Q: Which surface does the binder cover on this target, a bacterial YcfA-like protein?
Target sequence: MDKRLLRLDSRKVIKILEKEGFKLSRKKGSHFQYVGYVKGQKMRVTVIVNQKRFAPKTLKSMIEQSGLSEREWLELMDE
Starting nanobody: DVQLQASGGGSVQAGGSLRLSCVASQNISDLNLLGWYRQVPGSQRERVALIFKGKPKYAGSVEGRFTISRDNAKNSIYLQMNNLKPEDSAVYYCRATYWGAYWGQGTQVTVSS

The predicted pose of the binder on its target:
């Protein structure tokens, strides 16, 4: 995993998802579910808010849930 | 679904200019991110320019030469490309996001030295 992604906090993750057009669908405590479509498939990403940093496995899971690649996340992060 | 139709590509000599256009099927004021990307065969698609929350941003290789803009009344996104170089030759794609990403079909830009 690219080390730049490891520096993402909750706000930056949400900004990436918003740039891709994902929208907040559900709040359950600190768990926010964002929904979007990637290649015609509905994708749901659960983000734990107010995190200054994510474990690498958690970040990888959010990237996988989004249906986007790490490269796409890096591009959206720089935007 | 958002439909995007890109046009305005062509062949020009180095130093020339082209203006790409992308017409959206939906009101572009509702779209989250508007952008232009390019791809050379065998390479990954690269970001050229984008507008997010009204702020344009450019790849370093095109900054000062390219200008992204939009016209909400015409439901269109533009890329003005000035001082074109052979390395700008690529297929250019417009992109918009609304509950995910939508891509236009490509328009070829060829810059001869």

A: The site combines helix, strand and loop. Every structure and binding effect here comes from computation, not experiment. Numbering is sequential along each chain, not by an antibody scheme.

Q: The starting nanobody has no reliable pose, so its contacts are unknown. Is L33P + A101I, in CDR1 and CDR3, worth synthesizing for tighter binding?

A: No, it is predicted to bind worse. It also lacks a reliable pose, so contacts cannot explain why.

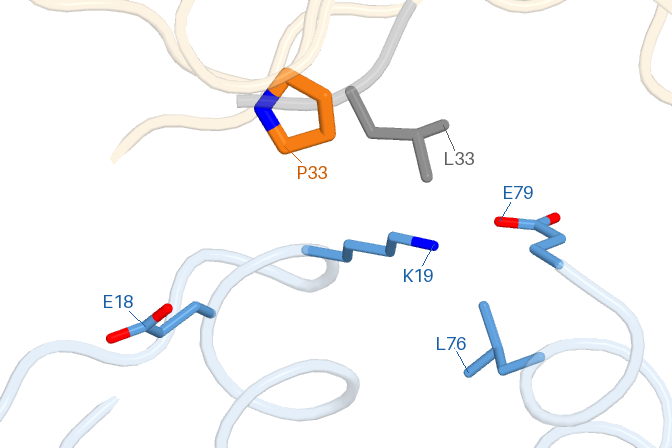
L33P near target Glu18, Lys19, Leu76 and Glu79, with old side chains gray, new ones orange and target residues blue. These views use one predicted model apiece and draw its polar contacts as dashes; a bond that most other predictions lack is treated as absent in the text.

Q: Any binding penalty from I28V + L34I, two CDR1 replacements in that same starting design?

A: None; a bonus is predicted, making this the incumbent. A pose emerges, yet neither residue steadily touches the target. They may help by shaping the loop.

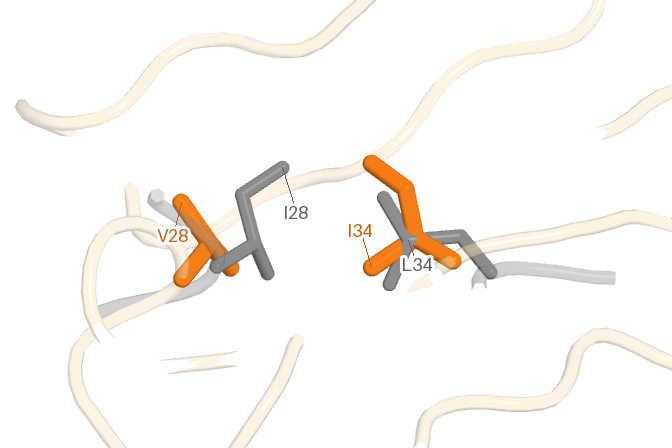
I28V + L34I, with no target residue close enough to draw.

Q: The incumbent's CDR2 Lys53 forms a salt bridge with target Glu18. Its CDR3 Thr97 hydrogen-bonds to the target's Lys19 backbone and rests against Lys19 and Glu20. True or false: K53E + T97H strengthens binding.

A: False; predicted binding is far weaker, with no dependable pose. Glu53 may repel target Glu18, and histidine may crowd threonine's spot.

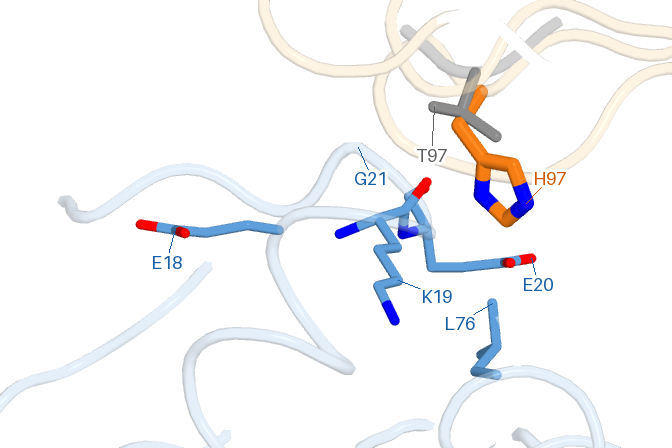
T97H laid onto the earlier pose, beside target Glu18, Lys19, Glu20 and Gly21.

Q: Binder Arg95, in CDR3, pairs with target Glu20, which Thr97 also touches. Categorise R95K + T97E: affinity-enhancing, reducing or neutral?

A: Strongly affinity-reducing in the prediction, and the pose becomes uncertain. Lysine keeps the charge but lacks arginine's broad hydrogen-bonding head, while Glu97 could repel target Glu20.

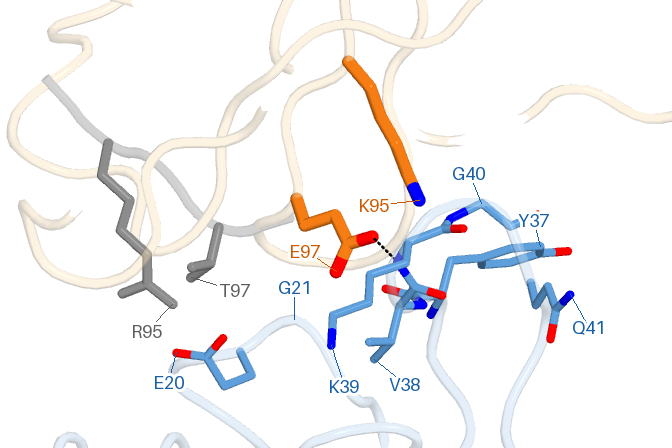
R95K + T97E near target Glu20, Gly21 and Tyr37.

Q: Binder Phe52, in CDR2, lies against target Lys15, Glu18 and Lys19. Is F52D + T97D, which also replaces the threonine touching Lys19 and Glu20, worth making?

A: No, it is expected to bind far worse, and no clear pose remains. Aspartate probably cannot replace the ring's packing, and both new acids would lie near target glutamates.

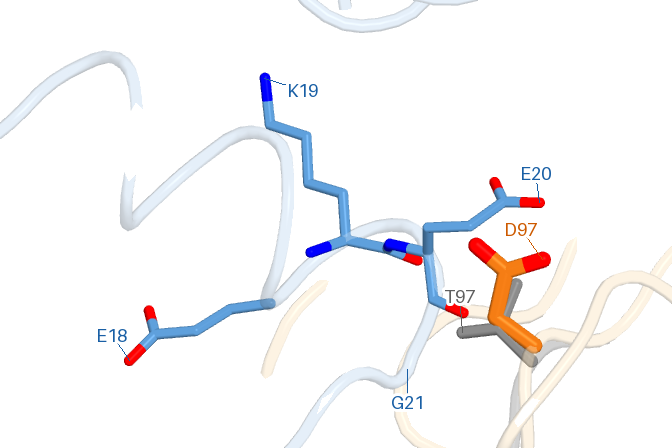
T97D laid onto the earlier pose, beside target Glu18, Lys19, Glu20 and Gly21.

Q: Next to Thr97, binder Tyr98 leans on target Lys23. Any penalty from T97R + Y98H?

A: Yes, a large predicted penalty, with no settled pose. Positive charge at 97 fares no better than negative in these pairs, hinting that size or shape matters.

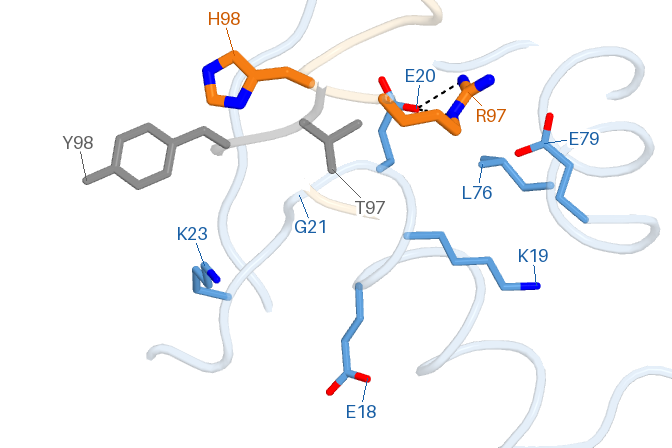
T97R + Y98H near target Lys19, Glu20, Gly21 and Lys23.

Q: Binder Leu50, in CDR2, touches target Glu79, and Tyr98 touches target Lys23. True or false: L50V + Y98F strengthens binding.

A: True, predicted binding improves, and this becomes the incumbent. Phe98 keeps the Lys23 contact, suggesting the ring suffices, while Val50 only grazes Glu79. These contacts don't explain the gain.

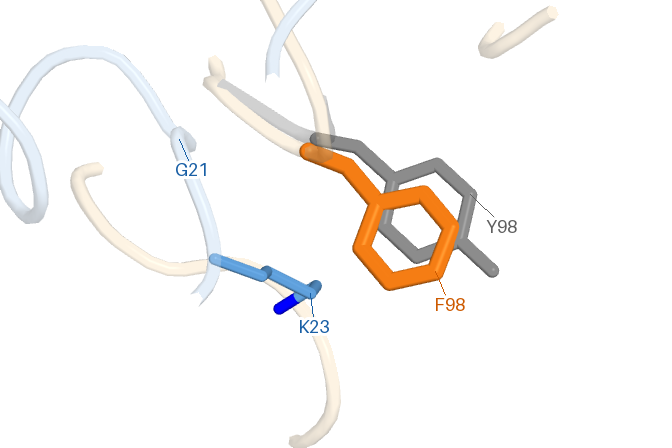
Y98F beside target Gly21 and Lys23.

Q: Binder Arg95 pairs with target Glu20. CDR3's Trp99 makes backbone-to-backbone hydrogen bonds with target Gly21 and Tyr37 and covers Lys23 and Val35. How would you categorise R95H + W99Y?

A: Strongly affinity-reducing, as modelled, without a trustworthy pose. Histidine, shorter and mostly uncharged, probably forfeits the salt bridge, though both replacements could contribute.

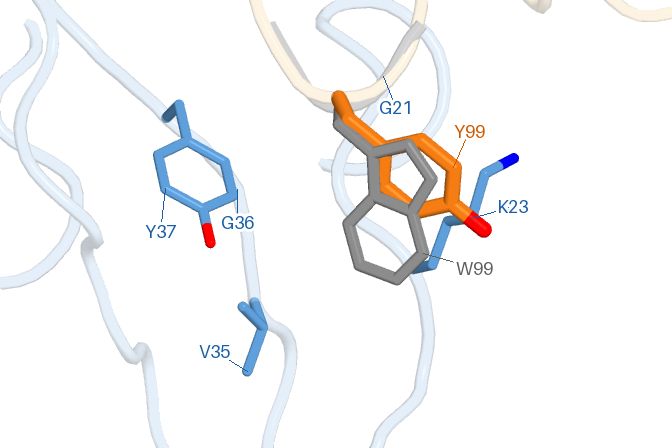
W99Y laid onto the earlier pose, beside target Gly21, Lys23, Val35 and Tyr37.

Q: Binder Leu31, in CDR1, has no steady target contact, and Phe98 rests on target Lys23. Is L31F + F98Y worth synthesizing?

A: Yes, it is predicted to bind far better and becomes the incumbent. Phe31 makes no steady contact either, and the restored Tyr98 still meets Lys23, but binder Arg95 gains a salt bridge to target Glu79. The benefit may be indirect, through loop positioning.

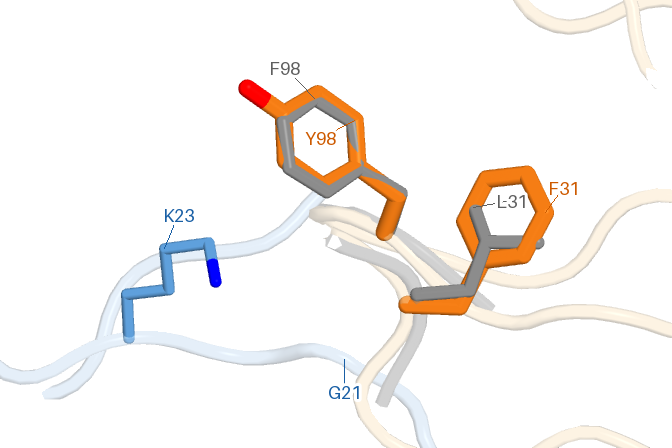
L31F + F98Y, with target Gly21 and Lys23.

Q: Binder Thr97 sits against target Lys19 and Glu20, and Tyr98 against Lys23. Any penalty from T97F + Y98W?

A: Yes, a heavy computed penalty, and the pose is no longer reliable. Two bulkier side chains may keep CDR3 from lying close to the target.

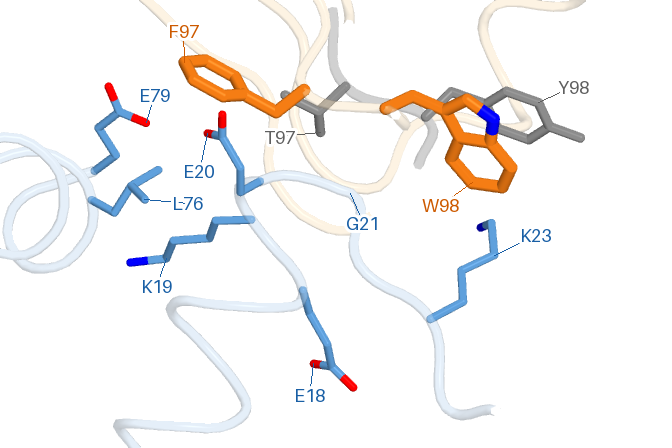
T97F + Y98W laid onto the earlier pose, near target Lys19, Glu20 and Lys23.

Q: Binder Arg95 now bridges target Glu20 and Glu79, and CDR3's Gly100 bonds backbone to backbone with Glu20. True or false: R95K + G100L strengthens binding.

A: False; modelled binding is much weaker, with no convincing pose. Lysine may struggle to span both acids, and leucine may disturb a backbone shape that glycine allows.

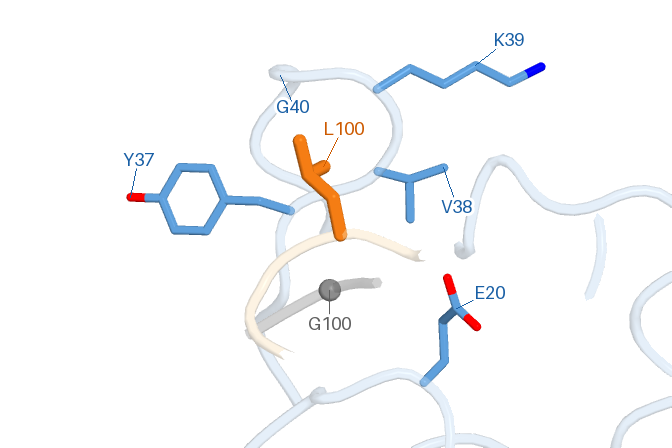
G100L near target Glu20, Tyr37 and Val38.

Q: Binder Val50 now rests on target Glu79, and Phe52 on Lys15, Glu18 and Lys19. Which category fits V50L + F52Q?

A: Strongly affinity-reducing, by prediction, leaving the pose uncertain. Leu50 is compatible with an earlier incumbent's pose, so losing the ring against those long helix side chains is the likelier cause.

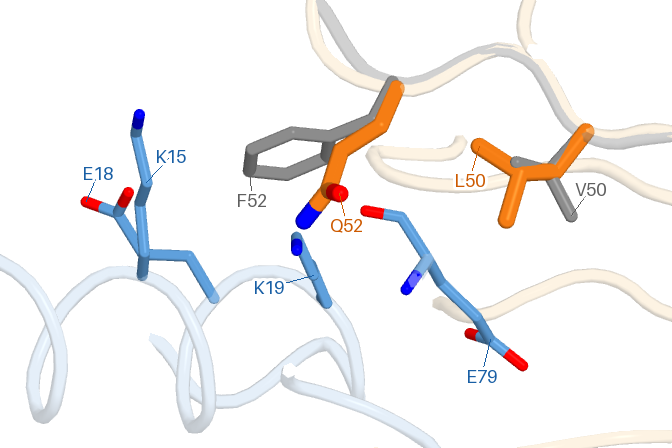
V50L + F52Q laid onto the earlier pose, near target Lys15, Glu18, Lys19 and Glu79.

Q: Binder Leu33 touches target Lys19 and Glu79, and Gly100 bonds to the Glu20 backbone. Is L33F + G100S worth making?

A: No, it is expected to bind far worse. Phe33 keeps only Lys19, and Ser100 trades Glu20 for packing and a hydrogen bond with target Tyr37. Binder Arg47 and Lys57 gain bonds, but binder Asn32 loses target Gly21 and Lys23, and the binder's own Tyr37 loses its bond to Glu79. The added bulk seems to shift the interface.

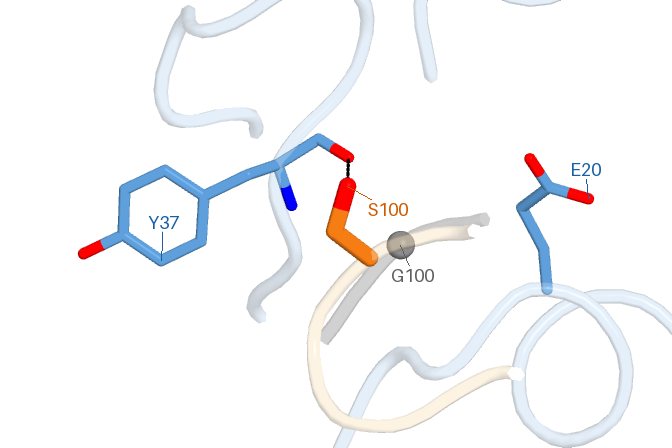
G100S beside target Glu20 and Tyr37.

Q: Binder Lys57, in CDR2, hydrogen-bonds to the target's Asp78 backbone, and Trp99 covers target Lys23 and Val35. Any penalty from K57E + W99Y?

A: None predicted, and no bonus either, so the incumbent stays. Glu57 pairs with target Lys19, while Tyr99 keeps the backbone bonds and Lys23 but loses Val35. Binder Asn32 and Thr97 gain bonds to the target's backbone, perhaps offsetting three binder residues losing contacts with Glu79. Tyr99 can apparently be tolerated, which points toward R95H in the earlier pair.

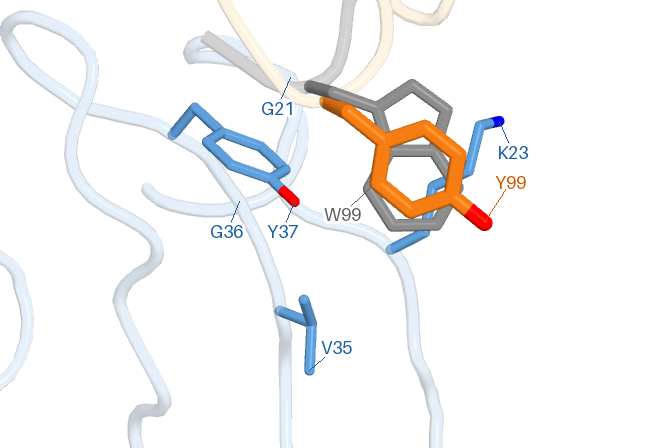
W99Y beside target Gly21, Lys23, Val35 and Tyr37.

Q: Binder Leu33 meets target Lys19 and Glu79, and Lys57 the Asp78 backbone. True or false: L33I + K57R strengthens binding.

A: False; predicted binding is far weaker, with no dependable pose. Both replacements are conservative, so shape may matter, but no contacts show which is responsible.

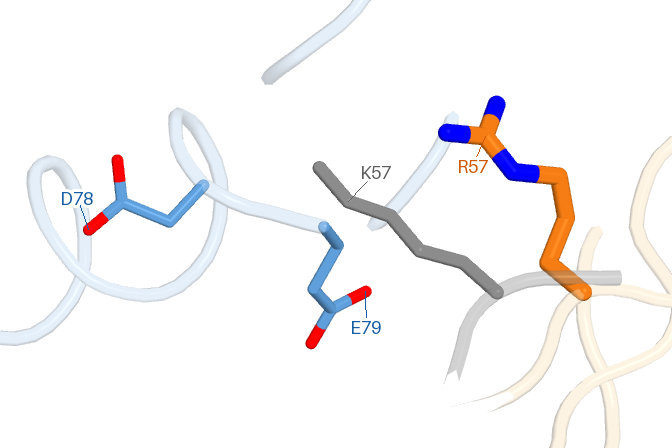
K57R beside target Asp78 and Glu79.

Q: Binder Phe52 lies on target Lys15, Glu18 and Lys19, and Trp99 on Lys23 and Val35. How do you categorise F52Y + W99F?

A: Strongly affinity-reducing, as computed. Tyr52 hydrogen-bonds to Glu18 but packs only against Lys19. Phe99 keeps the backbone bonds and Lys23 but loses Val35. Binder Arg47 gains contact with target Asp78, while Arg95 loses Glu79. The new contacts apparently cannot repay these losses.

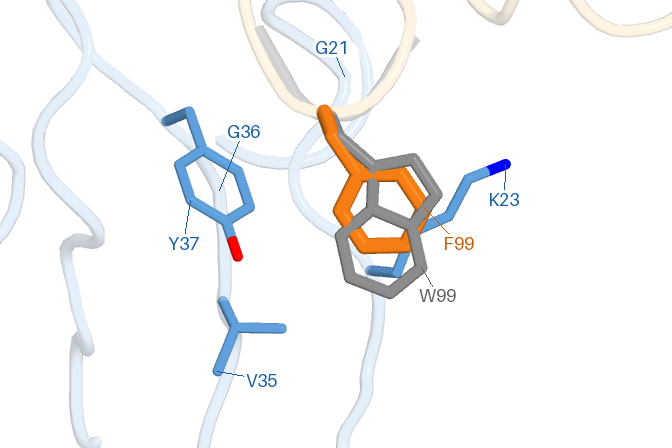
W99F beside target Gly21, Lys23, Val35 and Tyr37.

Q: Is L33D + W99D worth synthesizing? It replaces the binder's leucine on target Lys19 and Glu79 and its tryptophan on Lys23 and Val35.

A: No, it is predicted to bind far worse, without a reliable pose. Despite the nearby lysines, these spots probably need nonpolar packing, and Asp33 could repel Glu79.

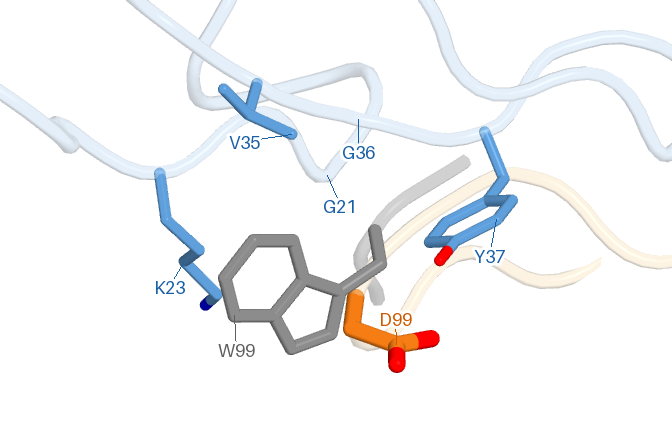
W99D beside target Gly21, Lys23, Val35 and Tyr37.

Q: Which design is best overall?

A: The one carrying I28V + L31F + L34I + L50V, predicted to bind far better than the start, with a confidently modelled interface.
Final sequence: DVQLQASGGGSVQAGGSLRLSCVASQNVSDFNLIGWYRQVPGSQRERVAVIFKGKPKYAGSVEGRFTISRDNAKNSIYLQMNNLKPEDSAVYYCRATYWGAYWGQGTQVTVSS

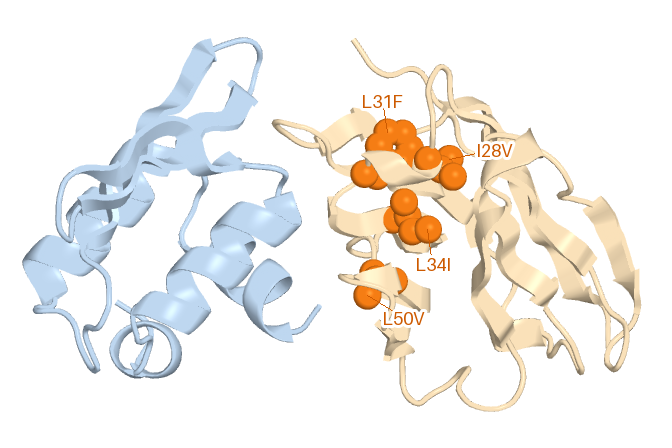
The final complex, target pale blue and binder pale orange, with side chains that differ from the start as orange spheres.

Q: What does this target want from a binder?

A: The predictions favor a close-fitting CDR3: arginine at 95 for target Glu20 and Glu79, small threonine at 97, tyrosine or phenylalanine at 98 on Lys23, a large aromatic at 99 and glycine at 100, those last two pairing with the target's backbone.

They also favor binder Phe52 and Leu33 against target Lys19, Lys53 opposite Glu18, and Asn32 reaching Glu18 and Lys23. Binder Tyr37, Arg47, Val50 and Lys57 hold the target's acidic tail. Gains accompany hydrophobic replacements with little direct contact, mostly in CDR1.

Designs with bulk or charge at 97, a substitute for Arg95, Leu33 or Gly100, or a polar group at 52 fare poorly and look best avoided. Because every replacement comes paired with another, each single-position preference remains an inference.